Nanobody substitutions against ribosomal protein uL15

The target is ribosomal protein uL15 from Enterobacteriaceae, possibly one domain of it: FKSLTLKYNAEITLSDLQGLAGEEIDVSTLKAVGLVPQLAKSVKVILSGAIERKVTLKGVNATKGAKAAIEAAGGSVA

The starting nanobody, numbered sequentially along its chain, is: QVQLQESGGGLVQAGGSLRLSCAASGTVSDDYTAGWYRQAPGKQREWVAGITIRGRTHYADFVKGRFTISRDNAKNTVFLQMNSLKPEDTAVYYCNRLDERDYDDNVPWGKGTQVTVSS

Computed backbone of the complex, before any changes:
């Protein structure tokens, strides 16, 4: 088996969020657009790239820095 | 390493105005996001306004056009102009500011500035 642990714990960037449609983003949304593997159990947004639009994360984690950047763009992390 | 200092708070009558400042010192970058938050006694801290790296501004719904966030990079300062203040705006106001540095584990916060709006 290739490492299934990497498939379970996905990371995405602020730039990944910037490129998505829709304000509410959850793990299902991320799987549907192909940003995370179908087996992903946790997803974390890291402070990389930039976000300029409002997003609301549901069931998606963020580092402290990514959370602050998301909030600066009017978004939130549930 | 960035250090932040809020200032400009005080006592003001309802309907009045205040301008808050968030001065940054230390190692600073012009490519940053910043935010203003507030916390009233017994309540959770809530987001008020933000400015993105590209300078886009965003506001909480309760602001309703009364506040304006801005920045002056020559002074390394972020501002919150607060107009038409209401007693409900009474809180300690905090800023944060972060860039691409190693802030993922430790977001810098200021110590806060008290805003008190009397009726």
């Amino acid at each position: 088996f290739k490492s299934l642990t990497l498939k379970y714990n996905a990371e995405i960037t602020l730039s990944d969020l910037q490129g998505l449609a829709g304000e509410e983003i959850d793990v299902s949304t991320l799987k549907a657009v192909g940003l995370v593997p179908q087996l992903a159990k946790s997803v974390k947004v890291i402070l990389s790239g930039a976000i300029e639009r409002k997003v609301t994360l549901k069931g998606v984690n963020a580092t402290k820095g990514a959370k602050a950047a998301i909030e600066a763009a009017g978004g939130s992390v549930a | 390493q960035v250090q932040l200092q809020e200032s400009g708070g005080g006592l003001v009558q309802a309907g009045g105005s205040l301008r808050l400042s968030c001065a940054a010192s230390g190692t600073v970058s012009d490519d940053y996001t910043a935010g203003w938050y507030r916390q009233a006694p017994g309540k959770q801290r809530e987001w008020v306004a933000g400015i993105t790296i590209r300078g886009r501004t965003h506001y909480a719904d309760f602001v309703k056009g009364r506040f304006t966030i801005s920045r002056d990079n020559a002074k390394n300062t972020v501002f919150l102009q607060m107009n038409s203040l209401k007693p409900e705006d009474t809180a300690v106001y905090y800023c944060n500011r972060l860039d691409e540095r190693d802030y993922d584990d430790n977001v810098p916060w200021g110590k806060g500035t008290q805003v008190t709006v009397s009726s």

All structures and binding outcomes here are computed, and none has been measured.

The binder's R54, in CDR2, lies against target E52 and hydrogen-bonds to it through its backbone. Is R54D predicted to enhance affinity, reduce it or leave it alone? Reduce it sharply, with no reliable pose. Aspartate keeps the backbone but puts a negative charge beside a glutamate, so repulsion is the likely cause.

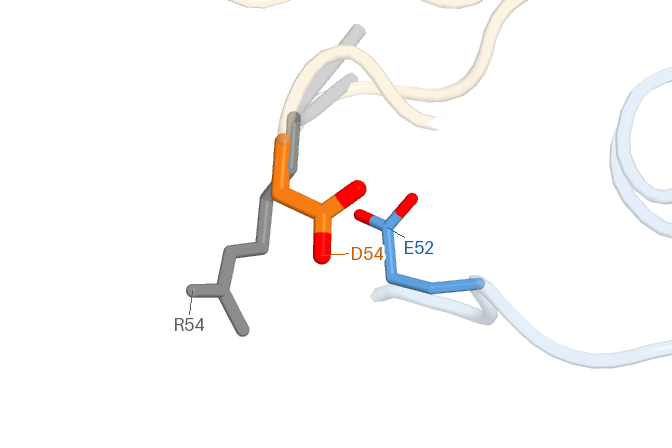
R54D beside target E52, with the old side chain gray, the new one orange and the target blue. These views use one predicted model apiece and draw its polar contacts as dashes; the text follows the consensus of the predictions, so the two can differ.

The next step is G50R + G55D + D99L + D104R. Binder G50, G55 and D99 graze target A72, E52 and L47 respectively, while D104 hydrogen-bonds to T63 and the L47 backbone. Does the modelled variant hold on as well as the incumbent, the best design so far? No, far less well, and it finds no dependable pose. Crowding, repulsion and lost bonds are all plausible, and cannot be separated here.

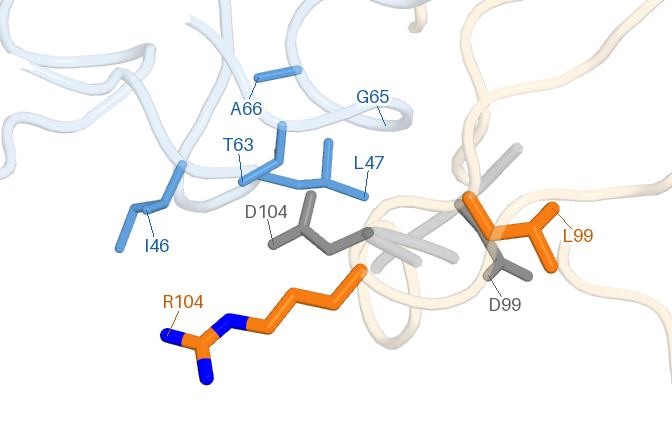
D104R and D99L laid onto the earlier pose, near target L47, T63 and G65.

In CDR1, binder A34 only brushes target A72. Is A34L a predicted improvement? No, it is a long step backward, and the pose becomes uncertain. So faint a contact explains little, though leucine may be too large for this spot in the nanobody.

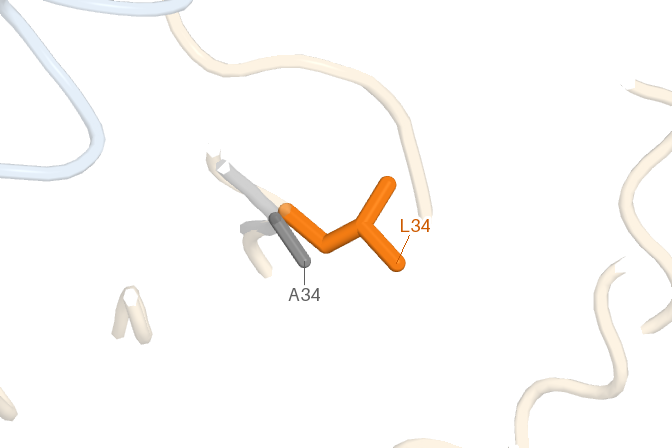
A34L laid onto the earlier pose, with no target residue close enough to draw.

Its neighbor T33 lightly touches target A69 and A72, in a helix. Is T33G expected to bind less well than the incumbent? Yes, weaker binding is predicted, with no trustworthy pose. Glycine removes the side chain and may leave CDR1 too flexible.

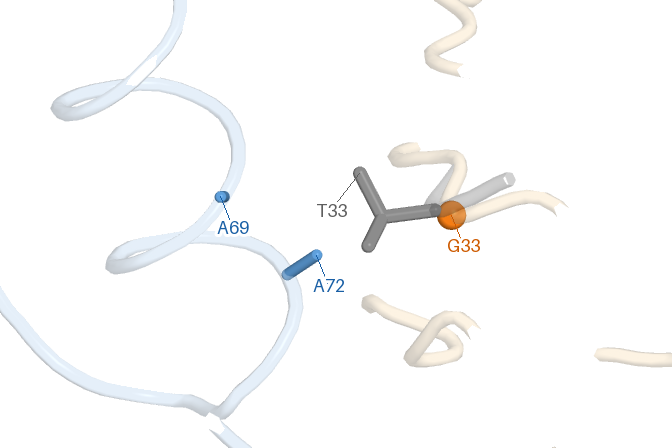
T33G with target A69 and A72.

In CDR3, binder D104 bonds to target T63 and the L47 backbone. Does D104T strengthen or weaken the predicted grip? Neither, it is essentially unchanged. T104 has no lasting target contact, but binder D105 now meets T63 and bonds to the G65 backbone. The neighboring aspartate seems to compensate.

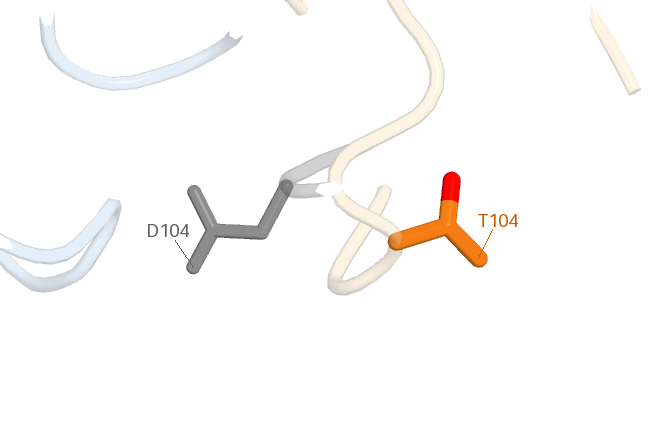
D104T, with the old binder laid onto the new pose and no target residue close enough to draw.

Binder G50, in CDR2, makes only glancing contact with target A72. Is G50F harmful or helpful in the prediction? Very harmful, apparently, leaving no credible pose. A ring where there was no side chain probably blocks the target helix from approaching.

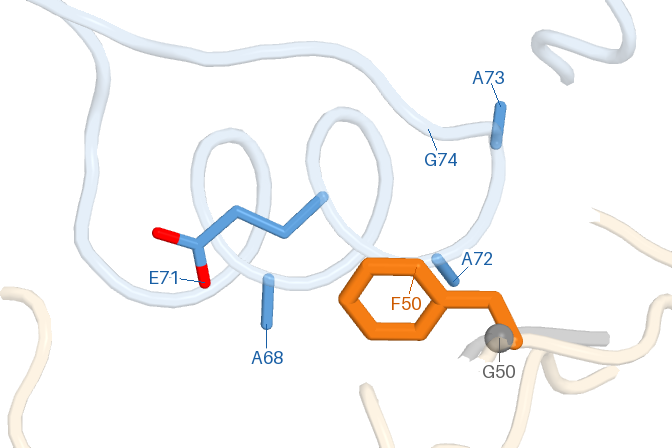
G50F laid onto the earlier pose, among target A68, E71, A72, A73 and G74.

G50Y puts tyrosine at the same spot by target A72. How should its predicted effect be classified? As strongly detrimental, again without a settled pose. The hydroxyl offers no rescue, and every variant so far with a large residue here has lost, which suggests a lack of room.

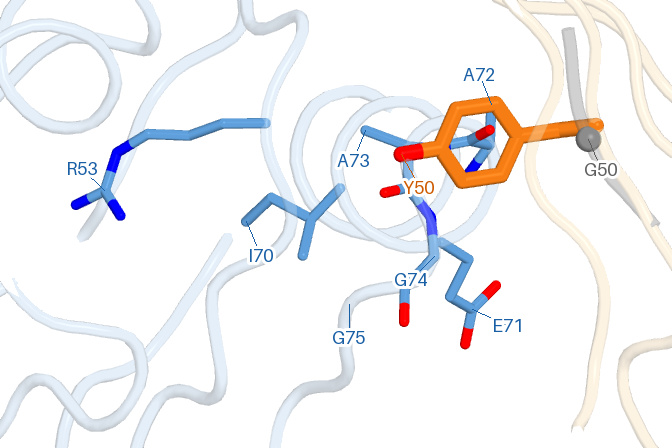
G50Y laid onto the earlier pose, near target R53 and I70 through G75.

T33S trims a methyl from the binder threonine that skims target A69 and A72. Is this variant predicted to hold on as well as before? Yes, and even better, so it becomes the incumbent. S33 skims the same alanines, and the contacts do not explain the gain. Given the glycine result, a small side chain with a hydroxyl may suit this position.

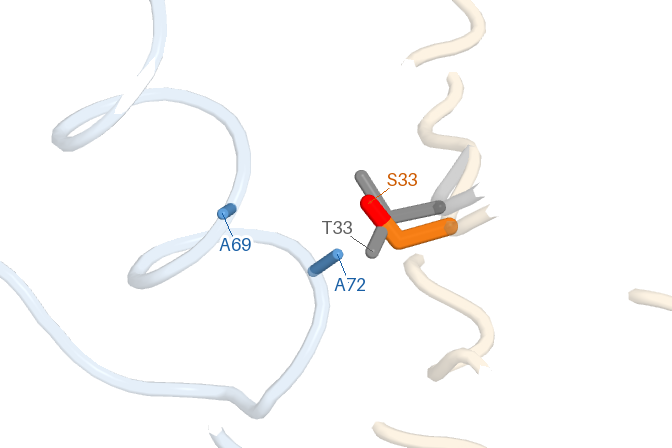
T33S with target A69 and A72.

In the new incumbent, D104 keeps its bonds to target L47 and T63 and also makes a backbone-to-backbone bond with G65. Is D104H an improvement in computed binding? No, it is a step backward. H104 has no steady hold on the target. Binder D105 moves against T63, but without the G65 bond it gained alongside threonine, so the compensation may be incomplete.

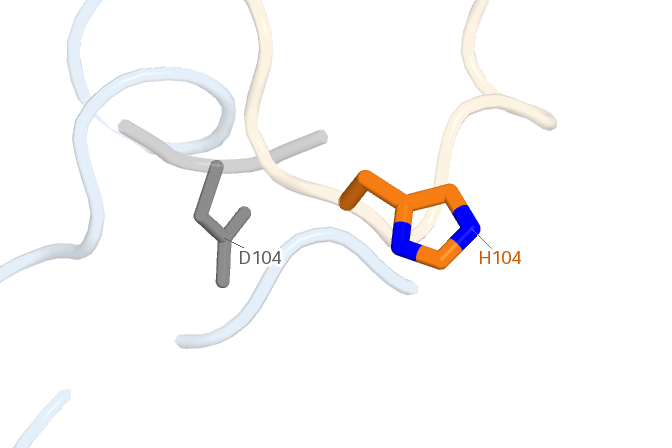
D104H, with the old binder laid onto the new pose and no target residue close enough to draw.

Binder Y103, also in CDR3, has no persistent contact with the target. Would one expect Y103R to bind less well? No, comparable binding is expected, and the incumbent stays. Arginine makes no lasting contact either, which probably explains why so different a side chain is tolerated.

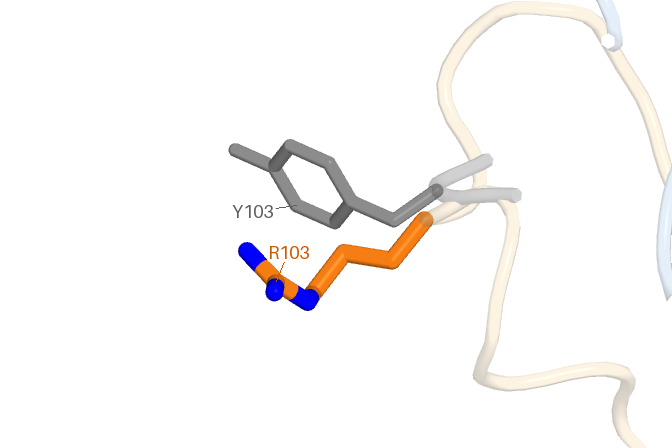
Y103R, with no target residue close enough to draw.

Binder T52, in CDR2, hydrogen-bonds to target E52 and nestles against both it and A73. Does T52N tighten or loosen the modelled grip? It loosens it greatly, and no reliable pose emerges. Asparagine can donate hydrogen bonds too, so threonine's short reach and branched shape probably matter as well as its polarity.

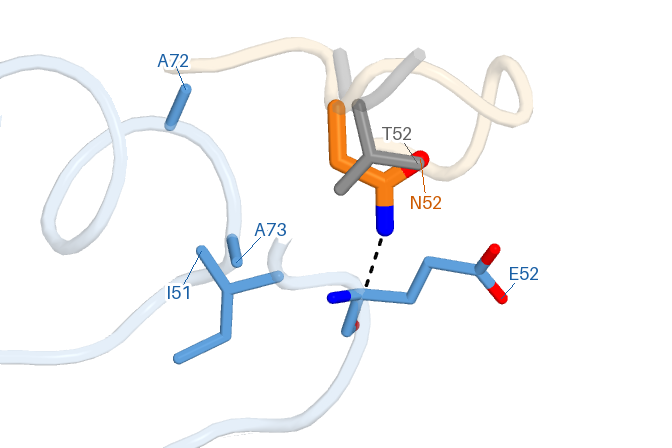
T52N with target I51, E52, A72 and A73.

Next comes S33I + R54P + N96Y + D104Y. Binder S33 grazes target A69 and A72, N96 grazes A68, R54 bonds to E52, and D104 bonds to L47, T63 and G65. Is the set predicted to be harmful or helpful? Very harmful, apparently, with the pose left undetermined. Proline lacks the backbone NH that could bond to E52, and the other substitutions add bulk, but none can be singled out.

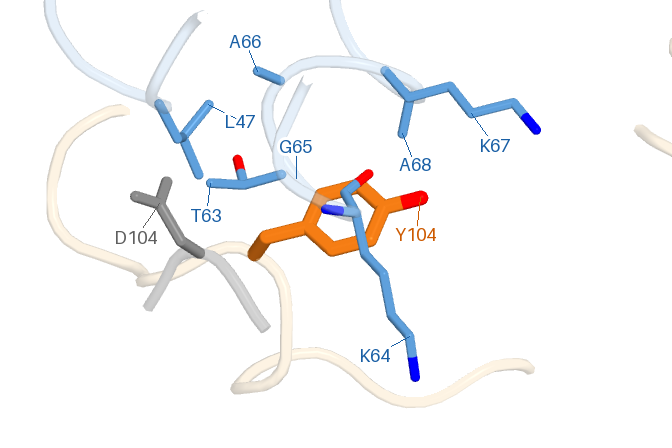
D104Y laid onto the earlier pose, near target L47 and T63 through A68.

In G50Q + I53V + R54V + L98F, binder G50 sits by target A72, I53 and R54 bond to E52 through their backbones, and L98 rests on G65, A68 and A69. Is the computed effect enhancing, neutral or detrimental? Heavily detrimental, with no convincing pose. Filling position 50 fits the earlier losses there, though phenylalanine could also crowd the helix.

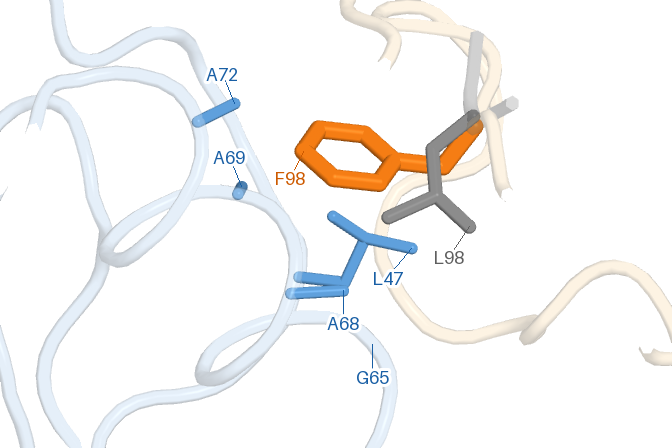
L98F laid onto the earlier pose, near target L47, G65, A68, A69 and A72.

Binder H58, in CDR2, lies over target A73 and G74 and bonds to the A73 backbone. Does the H58Y variant hold on as well in the prediction? Yes, and better, so it is carried forward. Y58 covers the same residues but bonds to the E52 backbone instead, and binder D104 gains a backbone bond with target K64. Tyrosine's longer reach probably lets it span the helix end and the nearby loop.

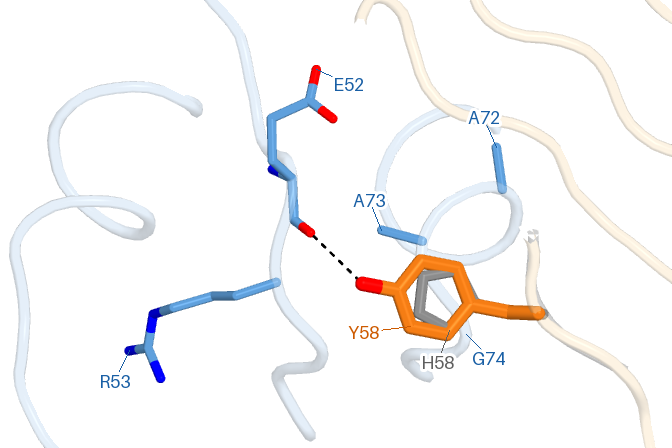
H58Y with target E52, R53, A72, A73 and G74.

Binder I53 leans on target A50 and bonds to E52 through its backbone. Is I53A a predicted improvement on the incumbent? No, it is a large step backward. The backbone bond survives but the A50 contact goes, suggesting that nonpolar cover for this target loop matters.

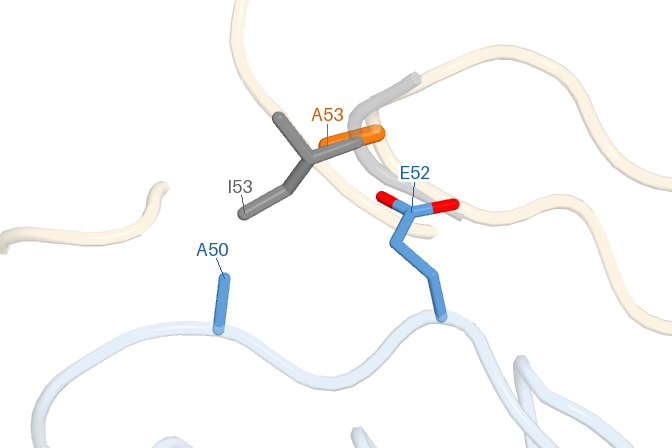
I53A with target A50 and E52.

The following step is A34S + I53A + E100Y + D104S. Binder A34 brushes target A72, I53 meets A50 and E52, E100 just reaches L47, and D104 bonds to L47, T63, K64 and G65. Is this variant expected to bind less well than the incumbent? No, better binding is predicted, and all four substitutions are carried forward.

Y100 spreads across target L14, L47, G49 and A50, and binder L98 now reaches L47 too. S104 merely grazes L47, while D105 picks up bonds to T63 and the K64 backbone. S34 still brushes A72, and A53 keeps its E52 bond. Tyrosine plausibly suits this nonpolar patch better than glutamate, and may replace the cover on A50 that I53A alone loses. The gain, however, belongs to the whole set.

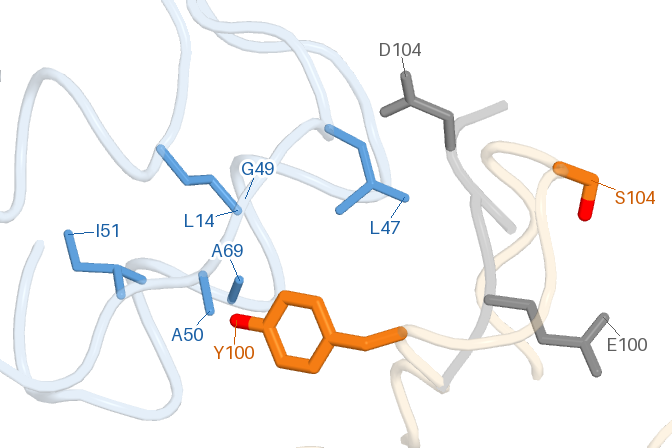
D104S and E100Y, with the old binder laid onto the new pose, near target L14, L47, G49 and A50.

Binder T52 still bonds to target E52 and sits against A73. Does T52L strengthen or weaken the predicted grip? It weakens it severely, leaving no dependable pose. Leucine cannot make the side-chain bond and, like asparagine, is longer than threonine. The site seems to need both a donor and a compact shape.

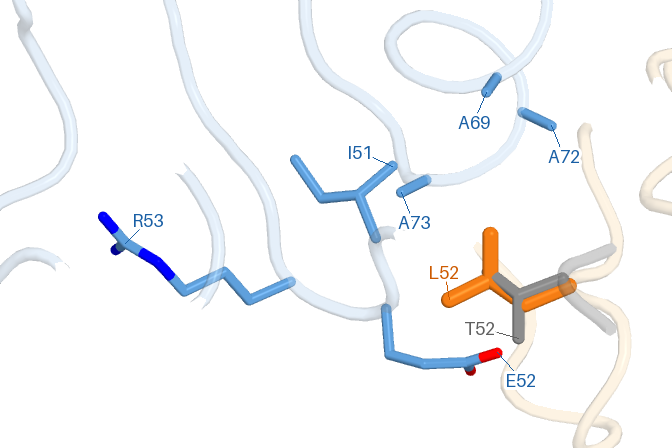
T52L laid onto the earlier pose, near target I51, E52, R53, A72 and A73.

Binder V107, in CDR3, rests against target K64 and A68. Is V107E harmful or helpful to modelled binding? Very harmful, apparently. E107 keeps A68 but loses K64 despite their opposite charges, and a new backbone bond from binder I51 to target A72 does not make up for it. Valine probably serves as a nonpolar partner for the lysine's carbon chain.

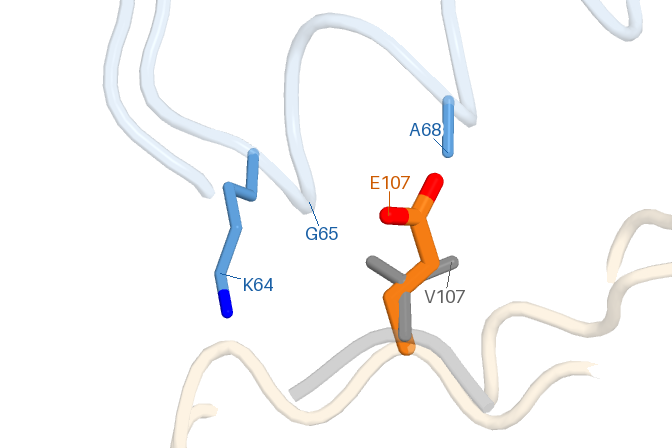
V107E with target K64, G65 and A68.

Binder Y100 covers target L14, L47, G49 and A50. Is Y100H predicted to be enhancing, neutral or detrimental? Detrimental, so tyrosine stays. H100 only skims G49 and A69. The smaller, more polar ring seems unable to cover the patch, which supports a role for Y100 in the earlier combined gain.

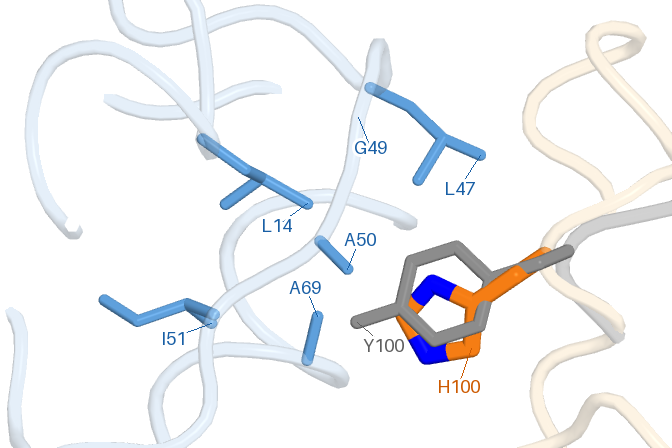
Y100H with target L14, L47, G49, A50, I51 and A69.

The best design overall carries T33S + A34S + I53A + H58Y + E100Y + D104S. It is predicted to bind far better than the start, with a confidently modelled interface: QVQLQESGGGLVQAGGSLRLSCAASGTVSDDYSSGWYRQAPGKQREWVAGITARGRTYYADFVKGRFTISRDNAKNTVFLQMNSLKPEDTAVYYCNRLDYRDYSDNVPWGKGTQVTVSS

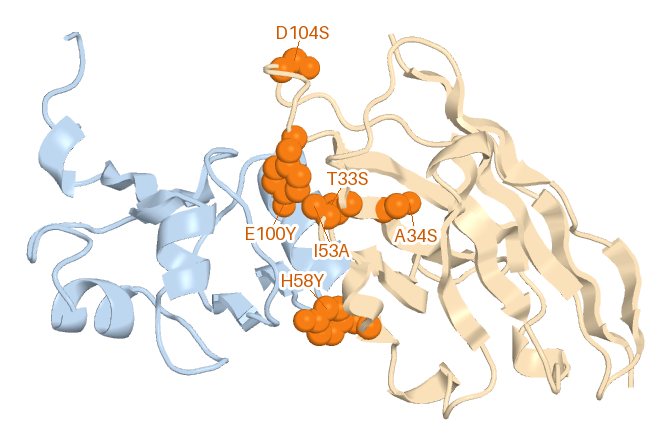
The final complex, with the target pale blue, the binder pale orange and the changed side chains as orange spheres.

The predictions favor a binder that surrounds target E52 with hydrogen bonds, from the T52 side chain, from the backbone at positions 53 and 54, and from Y58, whose ring also covers target A73 and G74. The target's nonpolar patch of L14, L47, G49 and A50 favors a large aromatic such as Y100, with L98 alongside. At the start of the target helix, binder D105 bonds to T63 and the backbone of K64 and G65, while nonpolar V107 meets K64 and A68. Framework Y37 and W47 bond to target E71, though neither is varied here.

Facing target A72, the predictions favor small residues: serine at binder position 33, alanine or serine at 34, and glycine at 50. Position 103 accepts arginine, and 104 can be a small polar residue when D105 takes over its bonds. They disfavor bulk at 34 or 50, glycine at 33, asparagine or leucine at 52, an acid at 54 or 107, histidine at 100 or 104, and shrinking I53 when nothing else covers target A50.